The target is a translational machinery protein from Burkholderiales.

Target sequence: MSTYHAVVWMDQKEAHVMHFDAESMQAERVKSRSHHQRAAGQLQKDTHHAGMTEKEAAEYFGAIAQALEGSQEVLVLGPARMHEEFKEWTAKHLPAAAKTIVGSEKADHPTDGQVVALARRYFHKFDNMAGKAGGR

Starting nanobody, numbered sequentially: QVQLQESGGGLVQAGGSLRLSCAASGYTSSLFWMGWYRQAPGKEREFVAAILLDILTIYADSVKGRFTISRDNAKNTVYLQMNSLKPEDTAVYYCAAELEEQPGYDYWGQGTQVTVSS

Backbone model:
Amino acid sequence: MSTYHAVVWMDQKEAHVMHFDAESMQAERVKSRSHHQRAAGQLQKDTHHAGMTEKEAAEYFGAIAQALEGSQEVLVLGPARMHEEFKEWTAKHLPAAAKTIVGSEKADHPTDGQVVALARRYFHKFDNMAGKAGGR
Amino acid sequence: QVQLQESGGGLVQAGGSLRLSCAASGYTSSLFWMGWYRQAPGKEREFVAAILLDILTIYADSVKGRFTISRDNAKNTVYLQMNSLKPEDTAVYYCAAELEEQPGYDYWGQGTQVTVSS
Repeated sequence: MSTYHAVVWMDQKEAHVMHFDAESMQAERVKSRSHHQRAAGQLQKDTHHAGMTEKEAAEYFGAIAQALEGSQEVLVLGPARMHEEFKEWTAKHLPAAAKTIVGSEKADHPTDGQVVALARRYFHKFDNMAGKAGGR
Repeated sequence: QVQLQESGGGLVQAGGSLRLSCAASGYTSSLFWMGWYRQAPGKEREFVAAILLDILTIYADSVKGRFTISRDNAKNTVYLQMNSLKPEDTAVYYCAAELEEQPGYDYWGQGTQVTVSS
């Protein structure tokens, strides 16, 4: 189903959504429409979301938010700005989901295994600093 | 075992720049993260920035956009480029690191003083 923690790494083409705990993980891919991915540099000229129309962005970001449902702390990552745009979009359109996003950071070229290892250590460190369920 | 040596602290005018270095030495197989914390007089030590596995960089909100962390793995050295410095950045800056094989155990440097005058 879902776990307390999740991490997503995303760009304009796809999002890698990973639910995990200390010992296991489940990964899911959410794809942007393939036509939009090819058209990102060829623009409707007034794009707001890295070459996507507002409707295309809502479909992509909405699907990511749905894949993240049930998680209580979420880290969003990406190589450019798409993960930041997802965070901004979510704050505007899905404020309850936005409250679960505890970090939004740049990360270039990780494997899914690296993403989960980074996220496990990220949440372990902050959980300890935040007064800790899991660290104690 | 792991020793962290900071350098590059000093006195600088507000609006100026400073670059801190932290060299790790001793026998290690790998560091999961290296980073920086700071402590001003009378305050608790606070997180500044970290780099995890050369992949993820994390910044405290108060320094984002002004500070940049980077790492030179050939030298086991992390750098903190501090631009647009403010008097509020005055603190002792501590390098910190965690080994992959010792989760939850942080190594700390001795600290380097940064003083930003107005």

All structures and binding effects described here were computed rather than measured.

The first design changed P to E at position 103 and G to D at position 104, in the binder's CDR3. P103 had only grazed target R121, and G104 had no steady contact. This variant was predicted to bind better and became the working design. E103 packed against R121, while D104 touched and hydrogen-bonded to target H124. Acidic side chains probably suited this basic stretch of helix, though either edit could have been responsible.

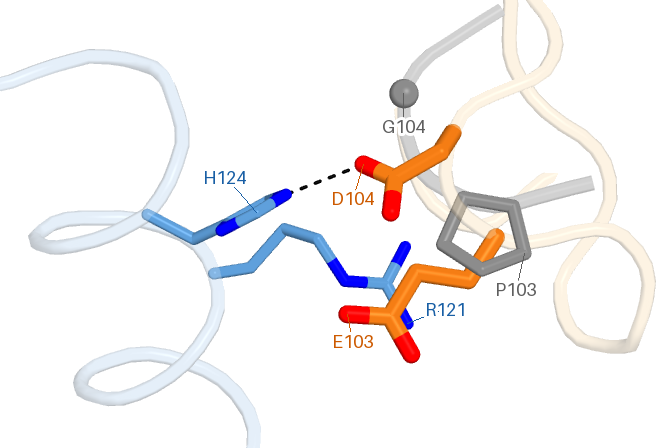
P to E at position 103 and G to D at position 104 near target R121 and H124, with old side chains gray, new ones orange and target residues blue. These views use one predicted model apiece and draw its polar contacts as dashes; the description keeps to bonds found in a majority of the models.

Next came M to L at position 34 in CDR1, with I to V at position 55 and T to E at position 57 in CDR2. M34 had no steady contact, I55 lay against target P110, Q114 and L118, and T57 brushed target E105 and K106. The modelled complex was looser, so the edits were dropped. V55 and E57 only skimmed the target, and binder D104 stopped packing against H124. The lost packing may have mattered, but no single edit could be blamed.

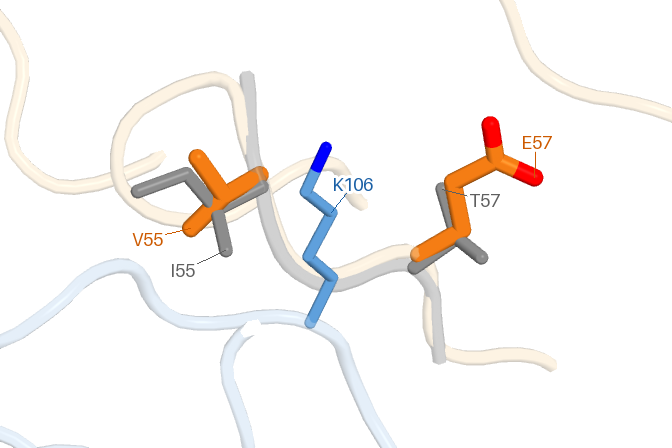
I to V at position 55 and T to E at position 57 near target K106, with the old binder laid onto the new pose.

Another design combined L to W at position 52 and I to T at position 58, both in CDR2, with E to K at position 100 in CDR3. On the target, L52 touched L118 and F126, I58 touched Y122 and F126, and E100 grazed R121. According to the model, these edits likely weakened binding severely, and they were discarded. No reliable pose emerged to show why.

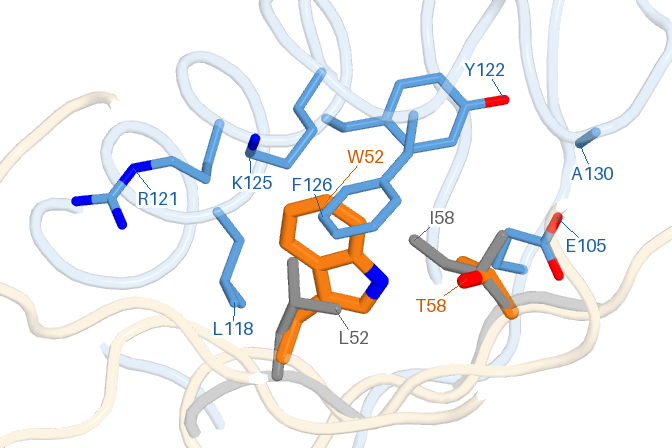
L to W at position 52 and I to T at position 58, laid onto the earlier pose near target L118, Y122 and F126.

L to W at position 52 and I to T at position 58 were then paired with I to V at position 55. All three original residues made hydrophobic contacts, around target L118 or F126. The predicted outcome was a strongly destabilized complex, and the working design stood. The pose was again uncertain, but the lysine at position 100 was evidently not needed for such a loss.

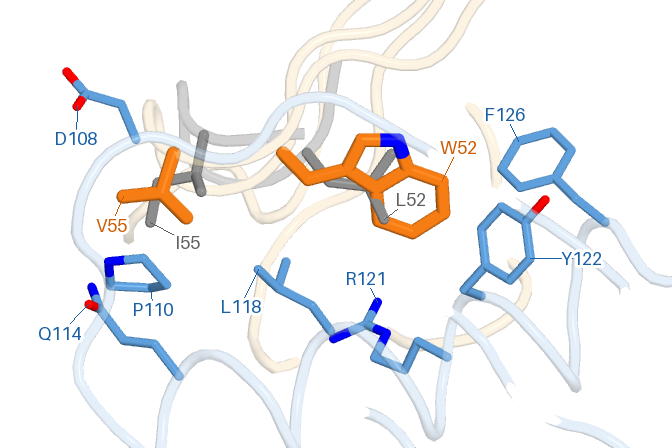
I to V at position 55 and L to W at position 52 near target P110, L118 and F126.

A smaller design kept just L to W at position 52 and I to V at position 55, replacing two residues that touched target L118. Computationally, it bound far less favorably than the working design and was set aside. It had no dependable pose either. The tryptophan was common to all three steep losses, suggesting that it fitted poorly among its neighbors at the time.

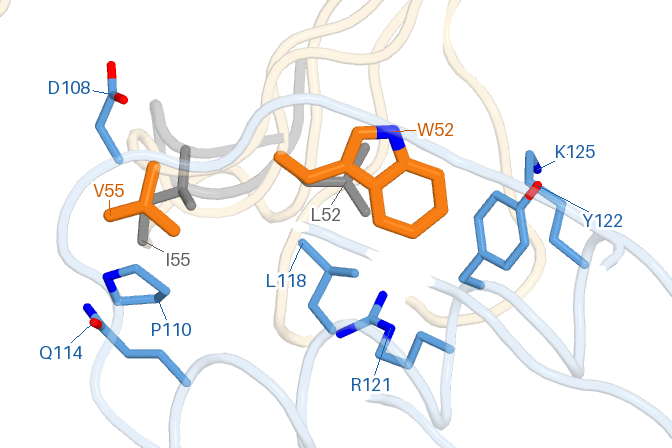
I to V at position 55 and L to W at position 52 near target Q114, L118 and Y122.

The following design joined L to W at position 52 with W to I at position 33 in CDR1 and Q to E at position 102 in CDR3. W33 had rested on target K125 and F126, L52 on L118 and F126, and Q102 had no steady contact. The interface was predicted to bind better, and this became the working design.

The pose shifted. W52 spread across target L118, R121, Y122 and K125, I33 kept contact with K125, and E102 stayed free. Binder E98 gained a salt bridge to K125, and the backbone of binder E100 hydrogen-bonded to R121, while binder F47 and A50 left target F126. Shrinking position 33 plausibly made room for the tryptophan at 52, though that pairing was not isolated.

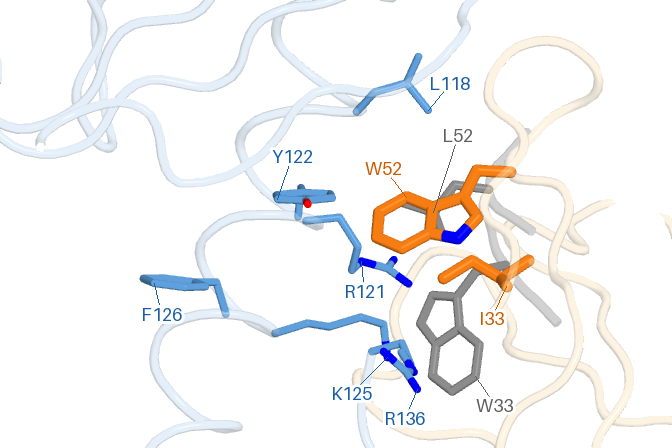
L to W at position 52 and W to I at position 33 near target L118, R121, Y122 and K125.

Then came F to L at position 32 in CDR1, with L to D at position 56 and T to F at position 57 in CDR2. F32 touched target L118 and R121, L56 nestled against L77, E105 and L118, and T57 made a backbone hydrogen bond with K106. The computed complex was much looser, and the edits were dropped. No pose could be trusted, but an aspartate between target leucines and a glutamate was a plausible liability.

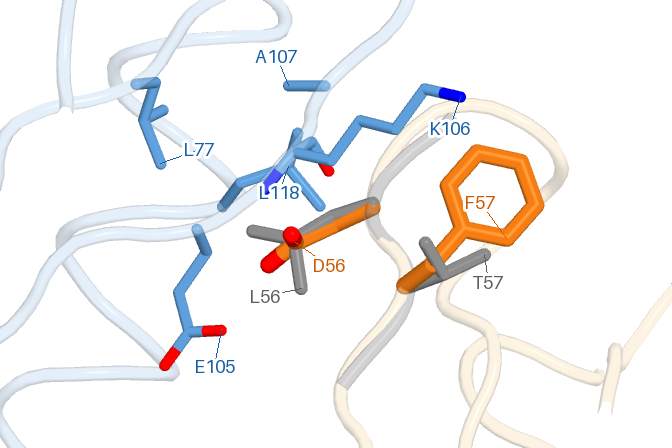
L to D at position 56 and T to F at position 57, laid onto the earlier pose near target L77, E105, K106 and L118.

The next design made I to L at position 55, L to I at position 56 and L to F at position 99 in CDR3. I55 packed against target A107, P110, Q114 and L118 and shared a backbone hydrogen bond with D108. L56 sat by target L77, and L99 grazed R121. The model indicated that binding likely fell sharply, so nothing was kept. Without a settled pose the cause was unclear, but since all three stayed hydrophobic, shape may have mattered.

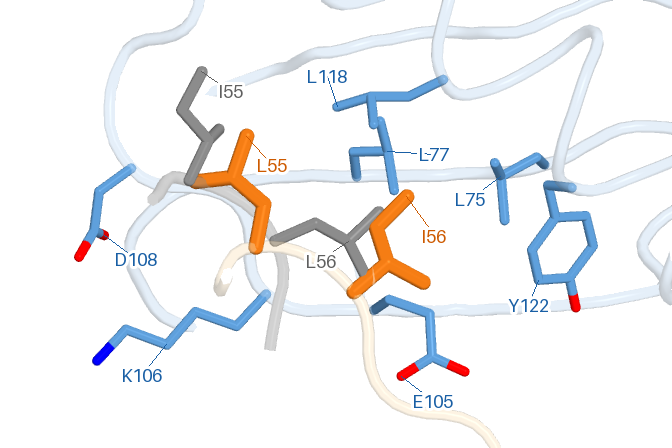
I to L at position 55 and L to I at position 56 near target L77, E105, D108 and L118.

Another design tried T to E at position 57 and I to T at position 58. T57 bonded to the backbone of target K106, and I58 touched target E105 and Y122. The edits left the predicted stability about unchanged and were not adopted. E57 kept the backbone bond and added a salt bridge to K106, while T58 touched only E105. The gain and loss may have cancelled.

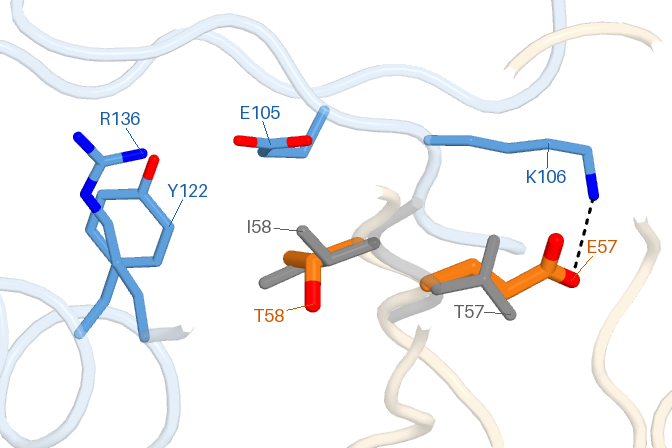
T to E at position 57 and I to T at position 58 near target E105, K106 and Y122.

In CDR3, E to N at position 98 was combined with L to V at position 99 and D to N at position 104. E98 formed salt bridges with target R121 and K125, L99 brushed R121, and D104 by now had no steady contact. In the computation, this binder compared very unfavorably and was discarded. No clear pose was found, but losing the charge at position 98 was a likely contributor.

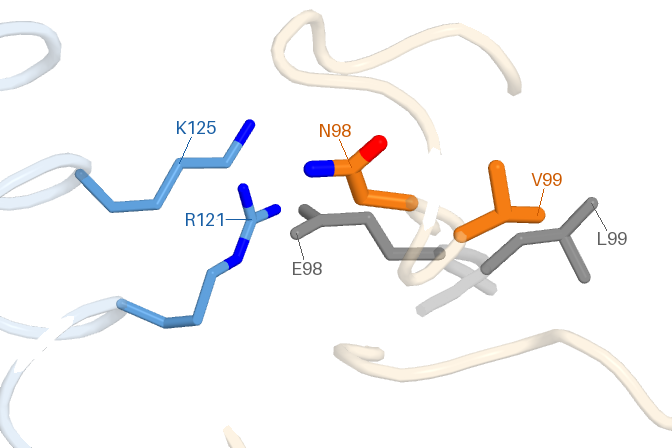
E to N at position 98 and L to V at position 99 near target R121 and K125.

T to E at position 57 and I to T at position 58 returned, along the target's E105 and K106, together with D to L at position 106 in CDR3. Binder D106 had no steady contact. This variant was predicted to bind better and became the working design. E57 and T58 behaved as before, and binder D104 regained its hydrogen bond to target H124. Since the pair alone had been neutral, the leucine appeared to make the difference. It made no steady contact itself, so it may have acted by reshaping the loop.

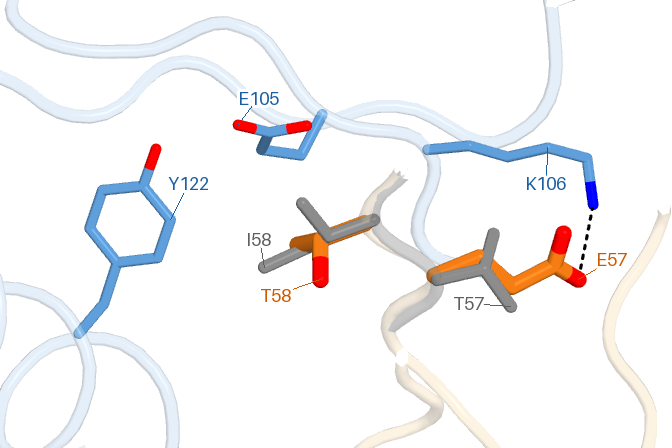
I to T at position 58 and T to E at position 57 near target E105, K106 and Y122.

Next were I to W at position 33, L to M at position 53 in CDR2, and E to Q at position 98. I33 touched target K125, L53 touched L118, and E98 bridged R121 and K125. The complex was expected to be far looser, and the working design stayed. The pose was unresolved, but two earlier suspects had recurred: tryptophans at both 33 and 52, and a neutral residue at 98.

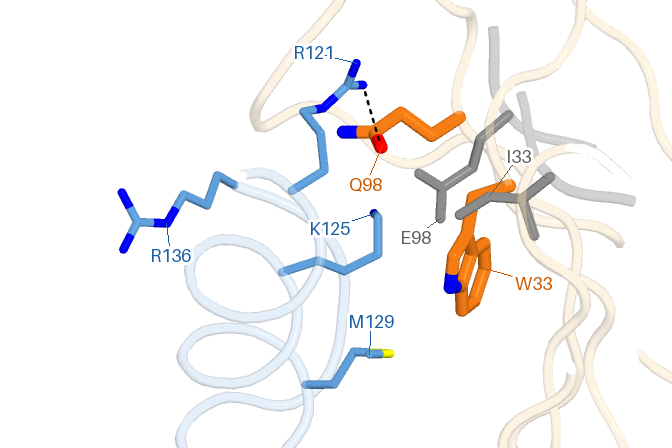
E to Q at position 98 and I to W at position 33 near target R121 and K125.

Another design made L to I at position 31 in CDR1, with D to G at position 54 and I to V at position 55 in CDR2. L31 and D54 had no steady contacts, while I55 packed around target P110 and bonded to the backbone of D108. By the model's account, the edits likely enhanced binding, and all were carried forward.

V55 lost the packing but kept the backbone bond, and I31 and G54 stayed off the target. Binder F32 reached target A117, E57 packed against K106, and E103 traded a hydrogen bond to H124 for a salt bridge to R121. Valine at 55 had appeared only in weaker designs until then, so context seemed important. Glycine may have let the CDR2 turn relax.

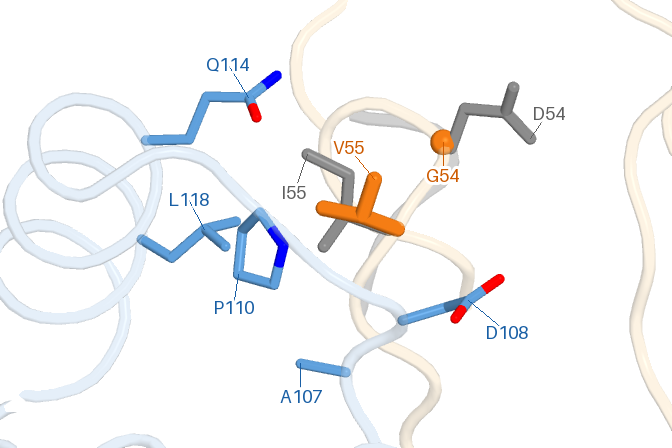
I to V at position 55 and D to G at position 54 near target A107, D108 and P110.

Then E to R at position 103 was tried with D to S at position 104. E103 paired with target R121 and touched H124, to which D104 hydrogen-bonded. The edits were predicted to destabilize the complex greatly and were dropped. In a shifted pose, R103 gained a backbone hydrogen bond to target N128 but placed its positive charge beside R121. S104 lost steady contact, and binder W52 and E98 both let go of target K125. Charge repulsion probably contributed.

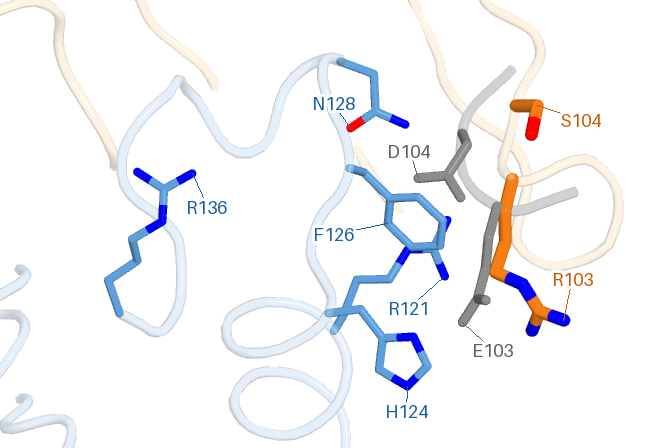
E to R at position 103 and D to S at position 104 near target R121, H124 and N128.

The next design made F to G at position 32, W to F at position 52 and L to R at position 53. All three original residues touched target L118, with F32 also covering A117 and R121, and W52 reaching R121, Y122 and K125. Its computed binding was far less favorable, and it was not kept. There was no credible pose, but the edits presumably stripped hydrophobic cover from the helix while adding positive charge.

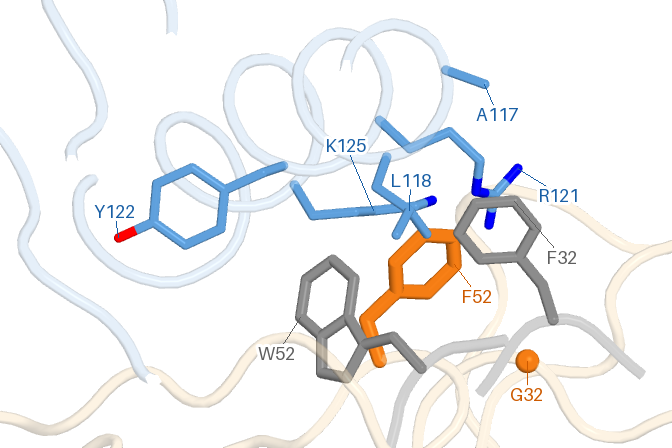
W to F at position 52 and F to G at position 32 near target A117, L118, R121 and Y122.

A further design combined I to Y at position 33, W to L at position 52 and E to P at position 103. I33 grazed target R121 and K125, W52 lay across the helix, and E103 paired with R121. This variant was predicted to bind far worse and was discarded. Its pose was uncertain, though giving up both the broad ring and the salt bridge probably hurt.

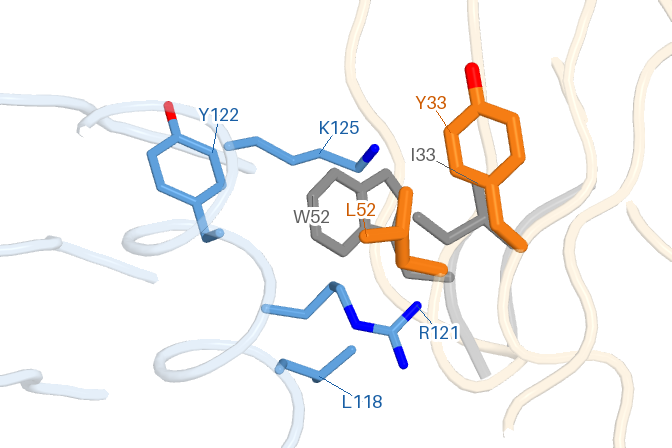
W to L at position 52 and I to Y at position 33, laid onto the earlier pose near target L118, R121, Y122 and K125.

The best design overall was the one that introduced I31, G54 and V55, and it retained I33, W52, E57, T58, E102, E103, D104 and L106 from earlier edits. It was predicted to bind far better than the starting nanobody, with a confidently modelled interface.

Final sequence: QVQLQESGGGLVQAGGSLRLSCAASGYTSSIFIMGWYRQAPGKEREFVAAIWLGVLETYADSVKGRFTISRDNAKNTVYLQMNSLKPEDTAVYYCAAELEEEEDYLYWGQGTQVTVSS

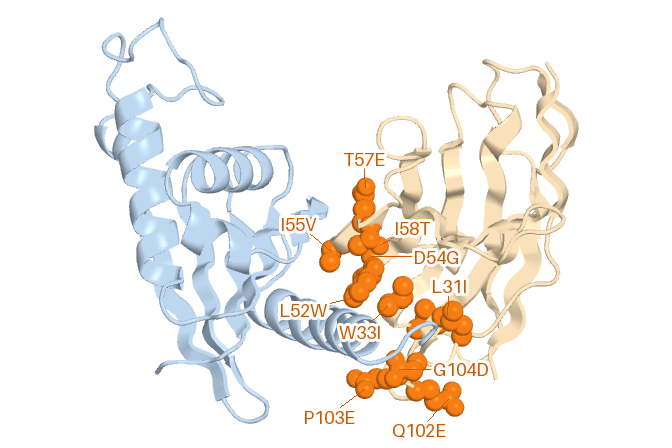
The final complex, with the target pale blue, the binder pale orange and side chains that differ from the start as orange spheres.

Against this target, the predictions favored hydrophobic cover around L118, supplied by binder F32, W52, L53 and L56, with the tryptophan accompanied by the smaller isoleucine at 33. They favored acidic side chains at binder positions 98, 103 and 104, facing target R121, H124 and K125, alongside backbone hydrogen bonds from binder 99 and 100 to R121. Binder positions 55 and 57 held target D108 and K106 through their backbones and allowed some side-chain variation, while leucine at binder 106 appeared to help indirectly.

The predictions disfavored designs that neutralized position 98, put positive charge near target R121, placed charged residues at 53 or 56, or combined tryptophans at 33 and 52. Those edits were always made alongside others, so each warning remains an inference.